Substitutions in a nanobody against a DUF1492 protein

A methionine sits among the arginines of a helical face on the target, a DUF1492 domain-containing protein from Megasphaera. The binder is a nanobody, numbered sequentially rather than by an antibody scheme. Every verdict on binding, like every structure, is computed rather than measured.

Target: MTATEYLESIRRLDVRLRMKEKERACVEQDICSIQAIDYSKDHVSGTHTADIADKITRLDDIIAEIEREWDELINRRAAARRLIRTMPDGIGQELLIAVYVRARDIHEVADDMHVSRSQFYRMRMAAIQEFAPYYHKLGQIGTP

Starting binder: EVQLVESGGGLVQAGGSLRLSCVASGINLGNNVLAWYRQPPGNERDWVATIDFTSAYYADSVKGRFTVSRDNAKNTLYLQMNSLEPEDTATYYCWDDNTDIWGQGTLVTVSS

In silico complex, binder last:
């Protein structure tokens, strides 16, 4: 696994979790909407009850997925922070922490650094290249 | 008023392609995290794809078949859908994470 693939895998998991949290919110809103309809309408068949049960099952599944992936993400962020901190102090280290450990919006990080998009990409590539020897040496040795 | 309007849905045969568009008004999309979700008939909204400032991310079920992109000059988010399957049948919604605003949706039906 390359240093780039390692860092991107952490960001990919973070994005997936944020999108799953939005899925959770959507299912919760759907349940509330169905319950409001049931109270405001004449007697309906058991179809609404079955629909609510299916949605509750989906919600439980989403919550279980989020909990498992959240624990994984926390562990990966902690490991990545330790590896990145073995690099010399500097802008490369701080960029990698902001993007891959704190999972900040890349546009927001570039704006805070007062750099263009193309400058940011070059800085990120340089930071990953600086990180790679530390990742390959210490990441392989330091893994219990 | 901030609005997102999806278009490009329709009926397509399995194996076919469609390109969805989401045009924004009242906001500038270029700085936002944007996503596509889909809601199959009788089911929940599922995440499909996300684009941030620099990178695109995909649900496992669509990876390699779908491509999300944006055109900041047109203030538009796109979803190119290739190798469509019947399970891709859904109403597709665009969503802006920054404003938490949804579009009205565009229906995609994939027949066998």
């Amino acid at each position: 696994m390359t240093a780039t693939e390692y860092l991107e895998s952490i960001r990919r998991l973070d994005v997936r979790l944020r999108m799953k949290e939005k899925e959770r919110a959507c299912v919760e809103q759907d349940i509330c909407s169905i319950q409001a309809i049931d109270y405001s309408k004449d007697h309906v068949s058991g179809t609404h009850t079955a629909d609510i049960a299916d949605k509750i099952t989906r919600l439980d599944d989403i919550i279980a997925e989020i909990e498992r992936e959240w624990d994984e993400l926390i562990n990966r962020r902690a490991a990545a922070r330790r590896l990145i901190r073995t690099m010399p102090d500097g802008i490369g280290q701080e960029l990698l922490i902001a993007v891959y450990v704190r999972a900040r919006d890349i546009h927001e990080v570039a704006d805070d650094m007062h750099v263009s998009r193309s400058q940011f990409y070059r800085m990120r590539m340089a930071a990953i290249q600086e990180f790679a020897p530390y990742y390959h040496k210490l990441g392989q040795i330091g893994t219990p | 008023e901030v609005q997102l309007v999806e278009s490009g849905g329709g009926l397509v045969q399995a194996g076919g392609s469609l390109r969805l568009s989401c045009v924004a008004s009242g906001i500038n999309l270029g700085n936002n995290v944007l996503a596509w979700y889909r809601q199959p008939p009788g089911n929940e909204r599922d995440w499909v794809a996300t684009i941030d400032f620099t990178s695109a991310y995909y649900a496992d079920s669509v990876k390699g078949r779908f491509t999300v992109s944006r055109d900041n000059a047109k203030n538009t988010l796109y979803l190119q859908m290739n190798s469509l399957e019947p399970e891709d049948t859904a109403t597709y919604y665009c969503w802006d994470d920054n404003t938490d605003i949804w579009g009205q949706g565009t229906l995609v039906t994939v027949s066998s």

Each candidate is made from, and compared with, the best design so far, called the incumbent.

Binder Y57, in CDR2, lies against target R11, R12 and V15. Should Y57->W be a priority when choosing binders to make?

Prediction: No, expected binding falls. Tryptophan keeps R12 and V15 but leaves R11, and contacts shift elsewhere. The larger ring may fit this stretch of helix less well.

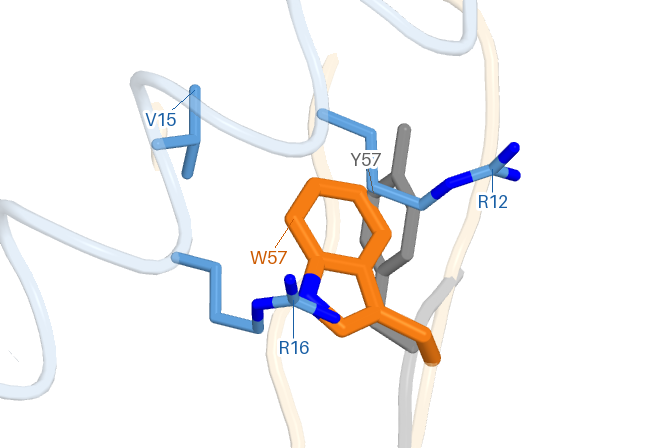
Y57->W, with the old side chain overlaid in gray, the new in orange and target R12, V15 and R16 in blue. Only one of the repeated predictions is pictured each time, with dashes for its possible hydrogen bonds; a bond that most other predictions lack is treated as absent in the text.

Binder F53, also in CDR2, rests on target I106 and R117. Does F53->H weaken or strengthen binding?

Prediction: It weakens modelled binding greatly, and no reliable pose emerges. A smaller, more polar ring probably makes a poorer partner for I106.

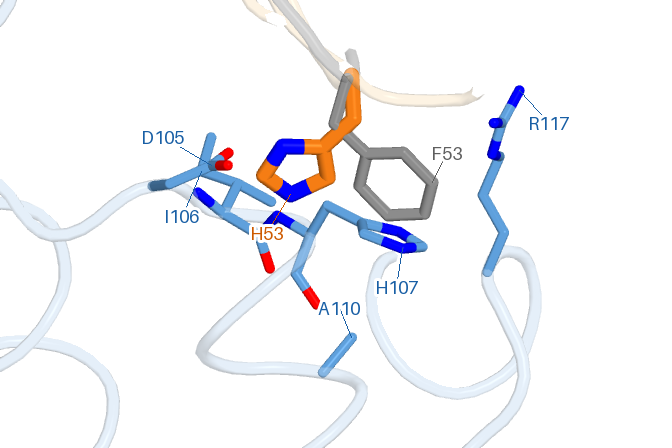
F53->H overlaid on the earlier pose, near target I106, H107 and R117.

Y57->S trades the binder ring covering target R11, R12 and V15 for a short polar side chain. Is the call keep, cut or indifferent?

Prediction: Cut, since computed binding worsens sharply. The binder cannot be placed with confidence; serine may be too short to replace the ring's contacts.

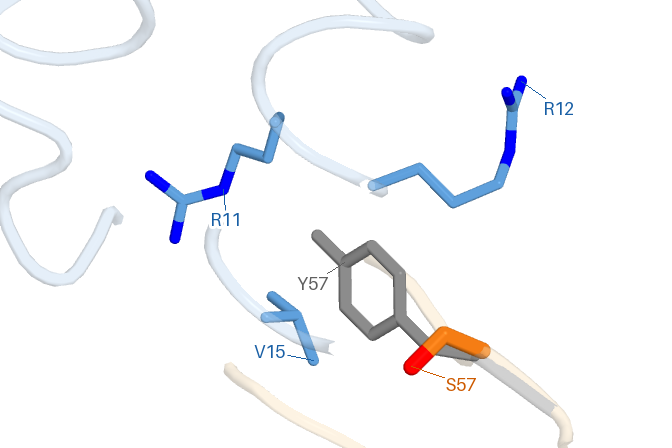
Y57->S overlaid on the earlier pose, beside target R11, R12 and V15.

Y57->H puts a smaller ring where the binder's tyrosine meets those same residues. Does binding get worse or better?

Prediction: Much worse, most likely. There is no dependable pose to inspect, but an aromatic ring alone seems insufficient here.

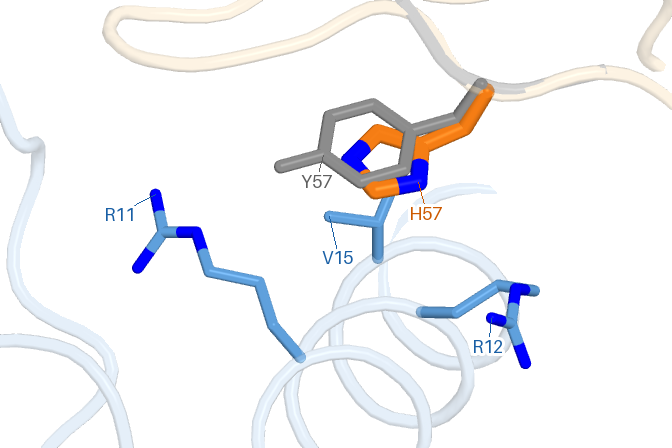
Y57->H overlaid on the earlier pose, with target R11, R12 and V15.

Y57->Q replaces that tyrosine, beside target R11, R12 and V15, with a flexible amide. Would it raise or lower binding relative to the incumbent?

Prediction: It raises expected binding greatly, and this candidate becomes the incumbent. Q57 lies along target R12 and hydrogen-bonds to its backbone. Binder D52 and F53 settle against target R11, and binder N31 gains a hydrogen bond to target Y121. Glutamine plausibly reaches the backbone in a way that serine and the rings cannot. Some packing on target V15, M19 and Y121 disappears, as it does with tryptophan, so those losses do not separate the two outcomes.

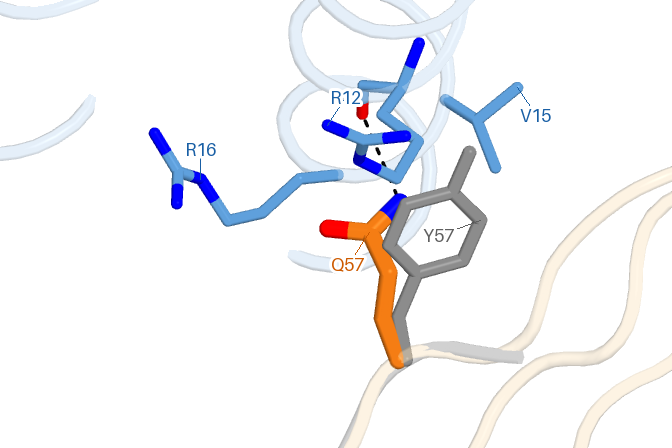
Y57->Q with the old binder overlaid, beside target R12, V15 and R16.

Binder F53 now nestles among target R11, V99, I106 and R124. Does F53->V improve or worsen binding?

Prediction: It worsens modelled binding severely. Valine retains only I106, while binder N31 loses its bond to target Y121 and binder D52 its packing on target R11. Valine is hydrophobic but apparently too small to span the pocket.

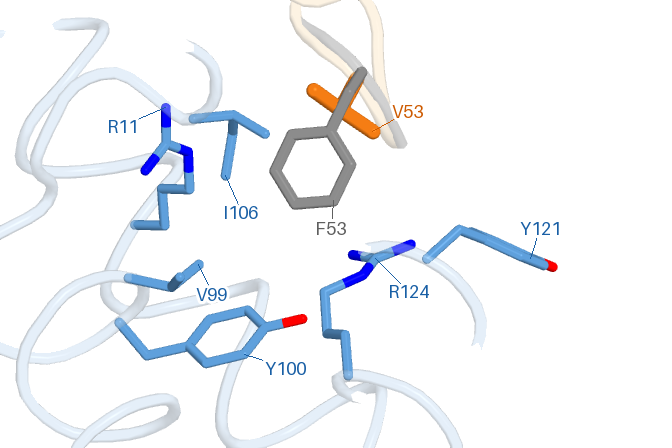
F53->V among target R11, V99, I106 and R124.

F53->W enlarges the binder ring held by target R11, V99, I106 and R124. Does this candidate deserve priority?

Prediction: No, computed binding falls steeply, and the pose is uncertain. Taken with histidine and valine, this suggests a pocket suited to a nonpolar ring of phenylalanine's size.

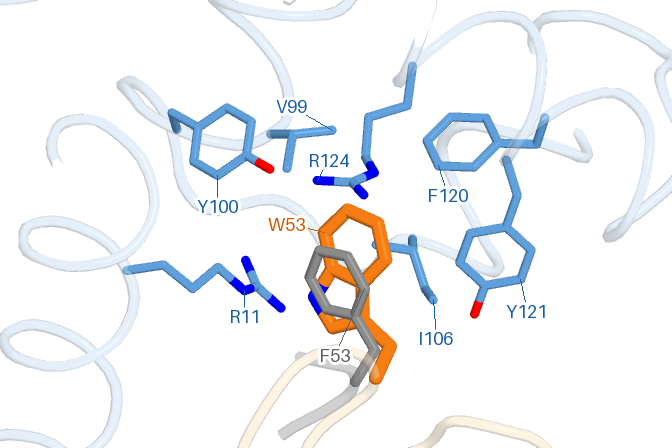
F53->W among target R11, V99, I106, Y121 and R124.

Binder G30, in CDR1, only grazes target H107. Does G30->Q weaken or strengthen binding?

Prediction: Neither; expected binding is steady and the incumbent stays. Q30 hydrogen-bonds to H107 through its backbone, while binder T54 loses contact with target E8. The changes may cancel.

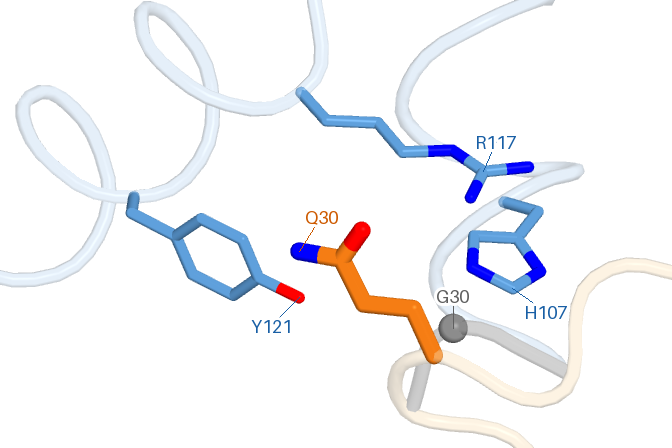
G30->Q near target H107, R117 and Y121.

Binder D97, in CDR3, forms a salt bridge with target R18. What is the call on D97->I: keep, cut or indifferent?

Prediction: Cut; modelled binding is far worse, with no trustworthy pose. Isoleucine cannot pair with the arginine's charge, which is the likely cost.

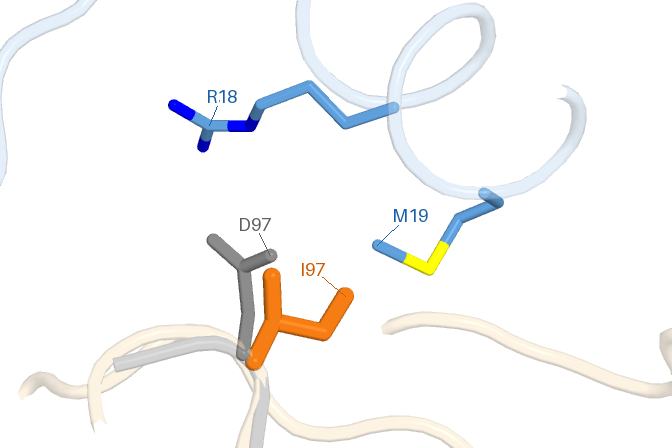
D97->I overlaid on the earlier pose, beside target R18 and M19.

Binder N31, in CDR1, touches target I106 and hydrogen-bonds to Y121. Does binding get worse or better with N31->D?

Prediction: Better, most likely, and D31 joins Q57 in the incumbent. Aspartate keeps those contacts and adds a salt bridge to target R117 and a backbone hydrogen bond to H107. Binder F53 also reaches target Y121. The gain probably comes from adding a complementary charge with almost no change of shape.

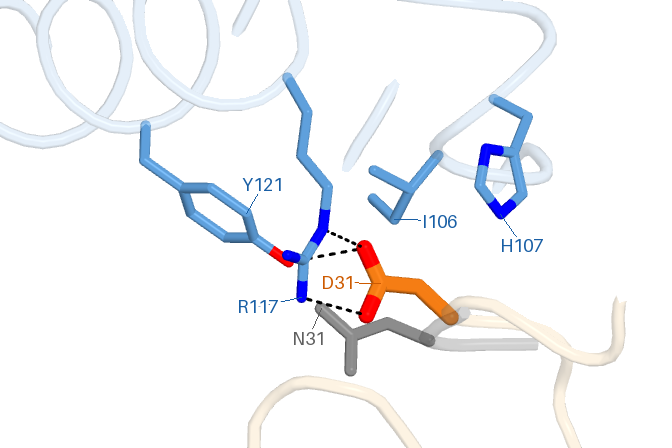
N31->D with target I106, H107, R117 and Y121.

Binder T50, in CDR2, sits against the target's methionine, M19. Would T50->Q raise or lower binding relative to the incumbent?

Prediction: It lowers expected binding greatly and leaves the pose unresolved. A longer polar side chain may crowd M19, which binder W47 and W95 also touch.

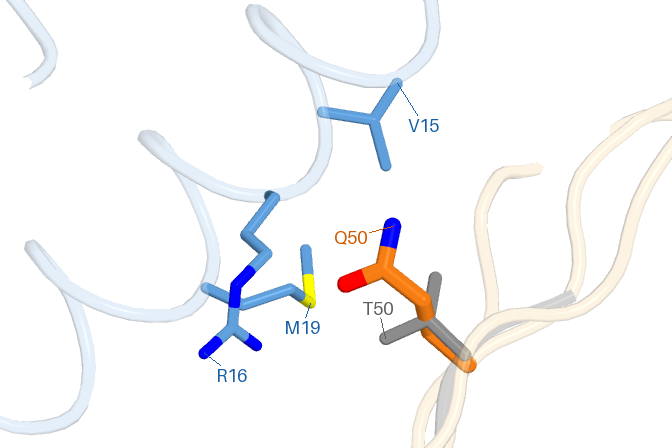
T50->Q overlaid on the earlier pose, near target V15, R16 and M19.

Binder S55, in CDR2, leans on target R12. Does S55->P improve or worsen binding?

Prediction: Neither; it looks neutral in the model and is not carried forward. Proline keeps the contact, and the backbones of binder P55 and A56 hydrogen-bond to R12. Binder F53 exchanges target Y121 for Y100. The contacts do not explain why the added bonds bring no gain.

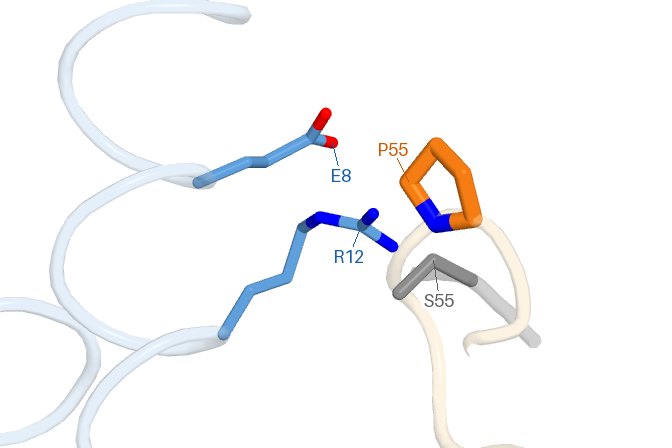
S55->P beside target E8 and R12.

Binder V33, in CDR1, just brushes target R11, V15, R18 and M19. Should V33->L be prioritized?

Prediction: There is no particular reason to do so; computed binding is unchanged and valine stays. Leucine makes fuller contact with V15 and M19, but extra packing here seems to matter little.

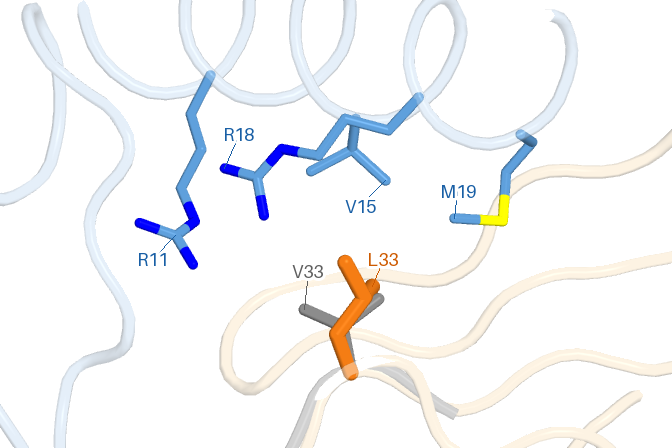
V33->L facing target R11, V15, R18 and M19.

S55->D places a negative charge where the binder's serine touches target R12. Keep, cut or indifferent?

Prediction: Indifferent; expected binding is flat and the incumbent stands. D55 forms a salt bridge with R12, which perhaps only repays the cost of drawing both charges away from water.

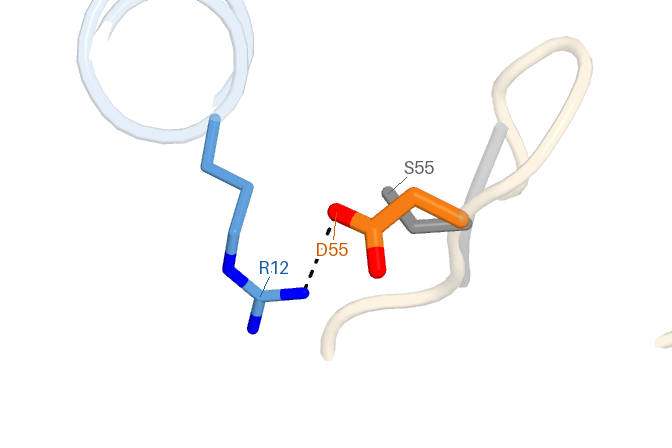
S55->D beside target R12.

Binder D52, in CDR2, lies against target R11 and forms a salt bridge with it. Does D52->S weaken or strengthen binding?

Prediction: It weakens modelled binding greatly, and no credible pose remains. Serine lacks both the charge and the reach of aspartate, so it probably cannot hold R11, which also lines the pocket for binder F53.

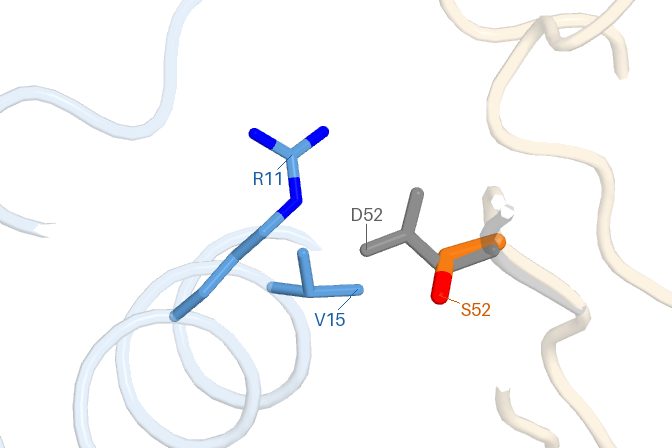
D52->S overlaid on the earlier pose, with target R11 and V15.

The best design carries the substitutions Y57->Q and N31->D. Its predicted binding is far better than that of the start, and its interface is modelled with confidence.

Final binder: EVQLVESGGGLVQAGGSLRLSCVASGINLGDNVLAWYRQPPGNERDWVATIDFTSAQYADSVKGRFTVSRDNAKNTLYLQMNSLEPEDTATYYCWDDNTDIWGQGTLVTVSS

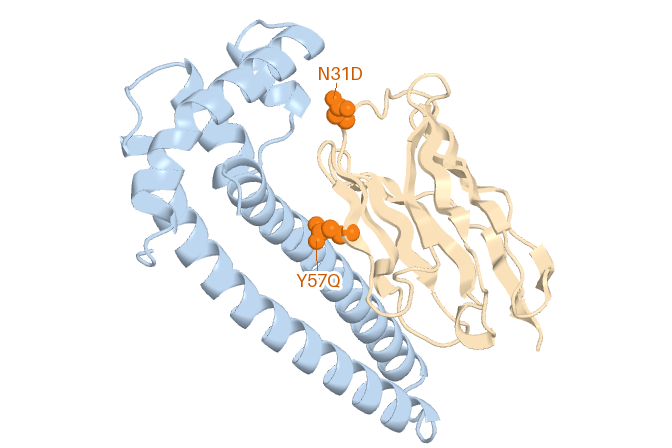
The final complex, with the target pale blue, the binder pale orange and binder D31 and Q57 as orange spheres.

Against this target, the predictions favor aspartates at binder positions 31, 52 and 97, paired with target R117, R11 and R18 respectively. They favor phenylalanine at 53 for the pocket around target V99 and I106, glutamine at 57 to reach the backbone of target R12, and a compact threonine at 50 beside target M19. Binder Y37, W47, W95 and W102 cover the target helix from M19 to C26, while binder E44, D46 and D100 pair with target K55, R58 and K22, though no candidate tests these positions.

The predictions argue against removing the charge at 52 or 97, resizing the side chain at 53 or making it polar, lengthening 50 to glutamine, and placing a ring or serine at 57. New contacts at 30, 33 and 55, even a salt bridge, leave predicted binding about where it is.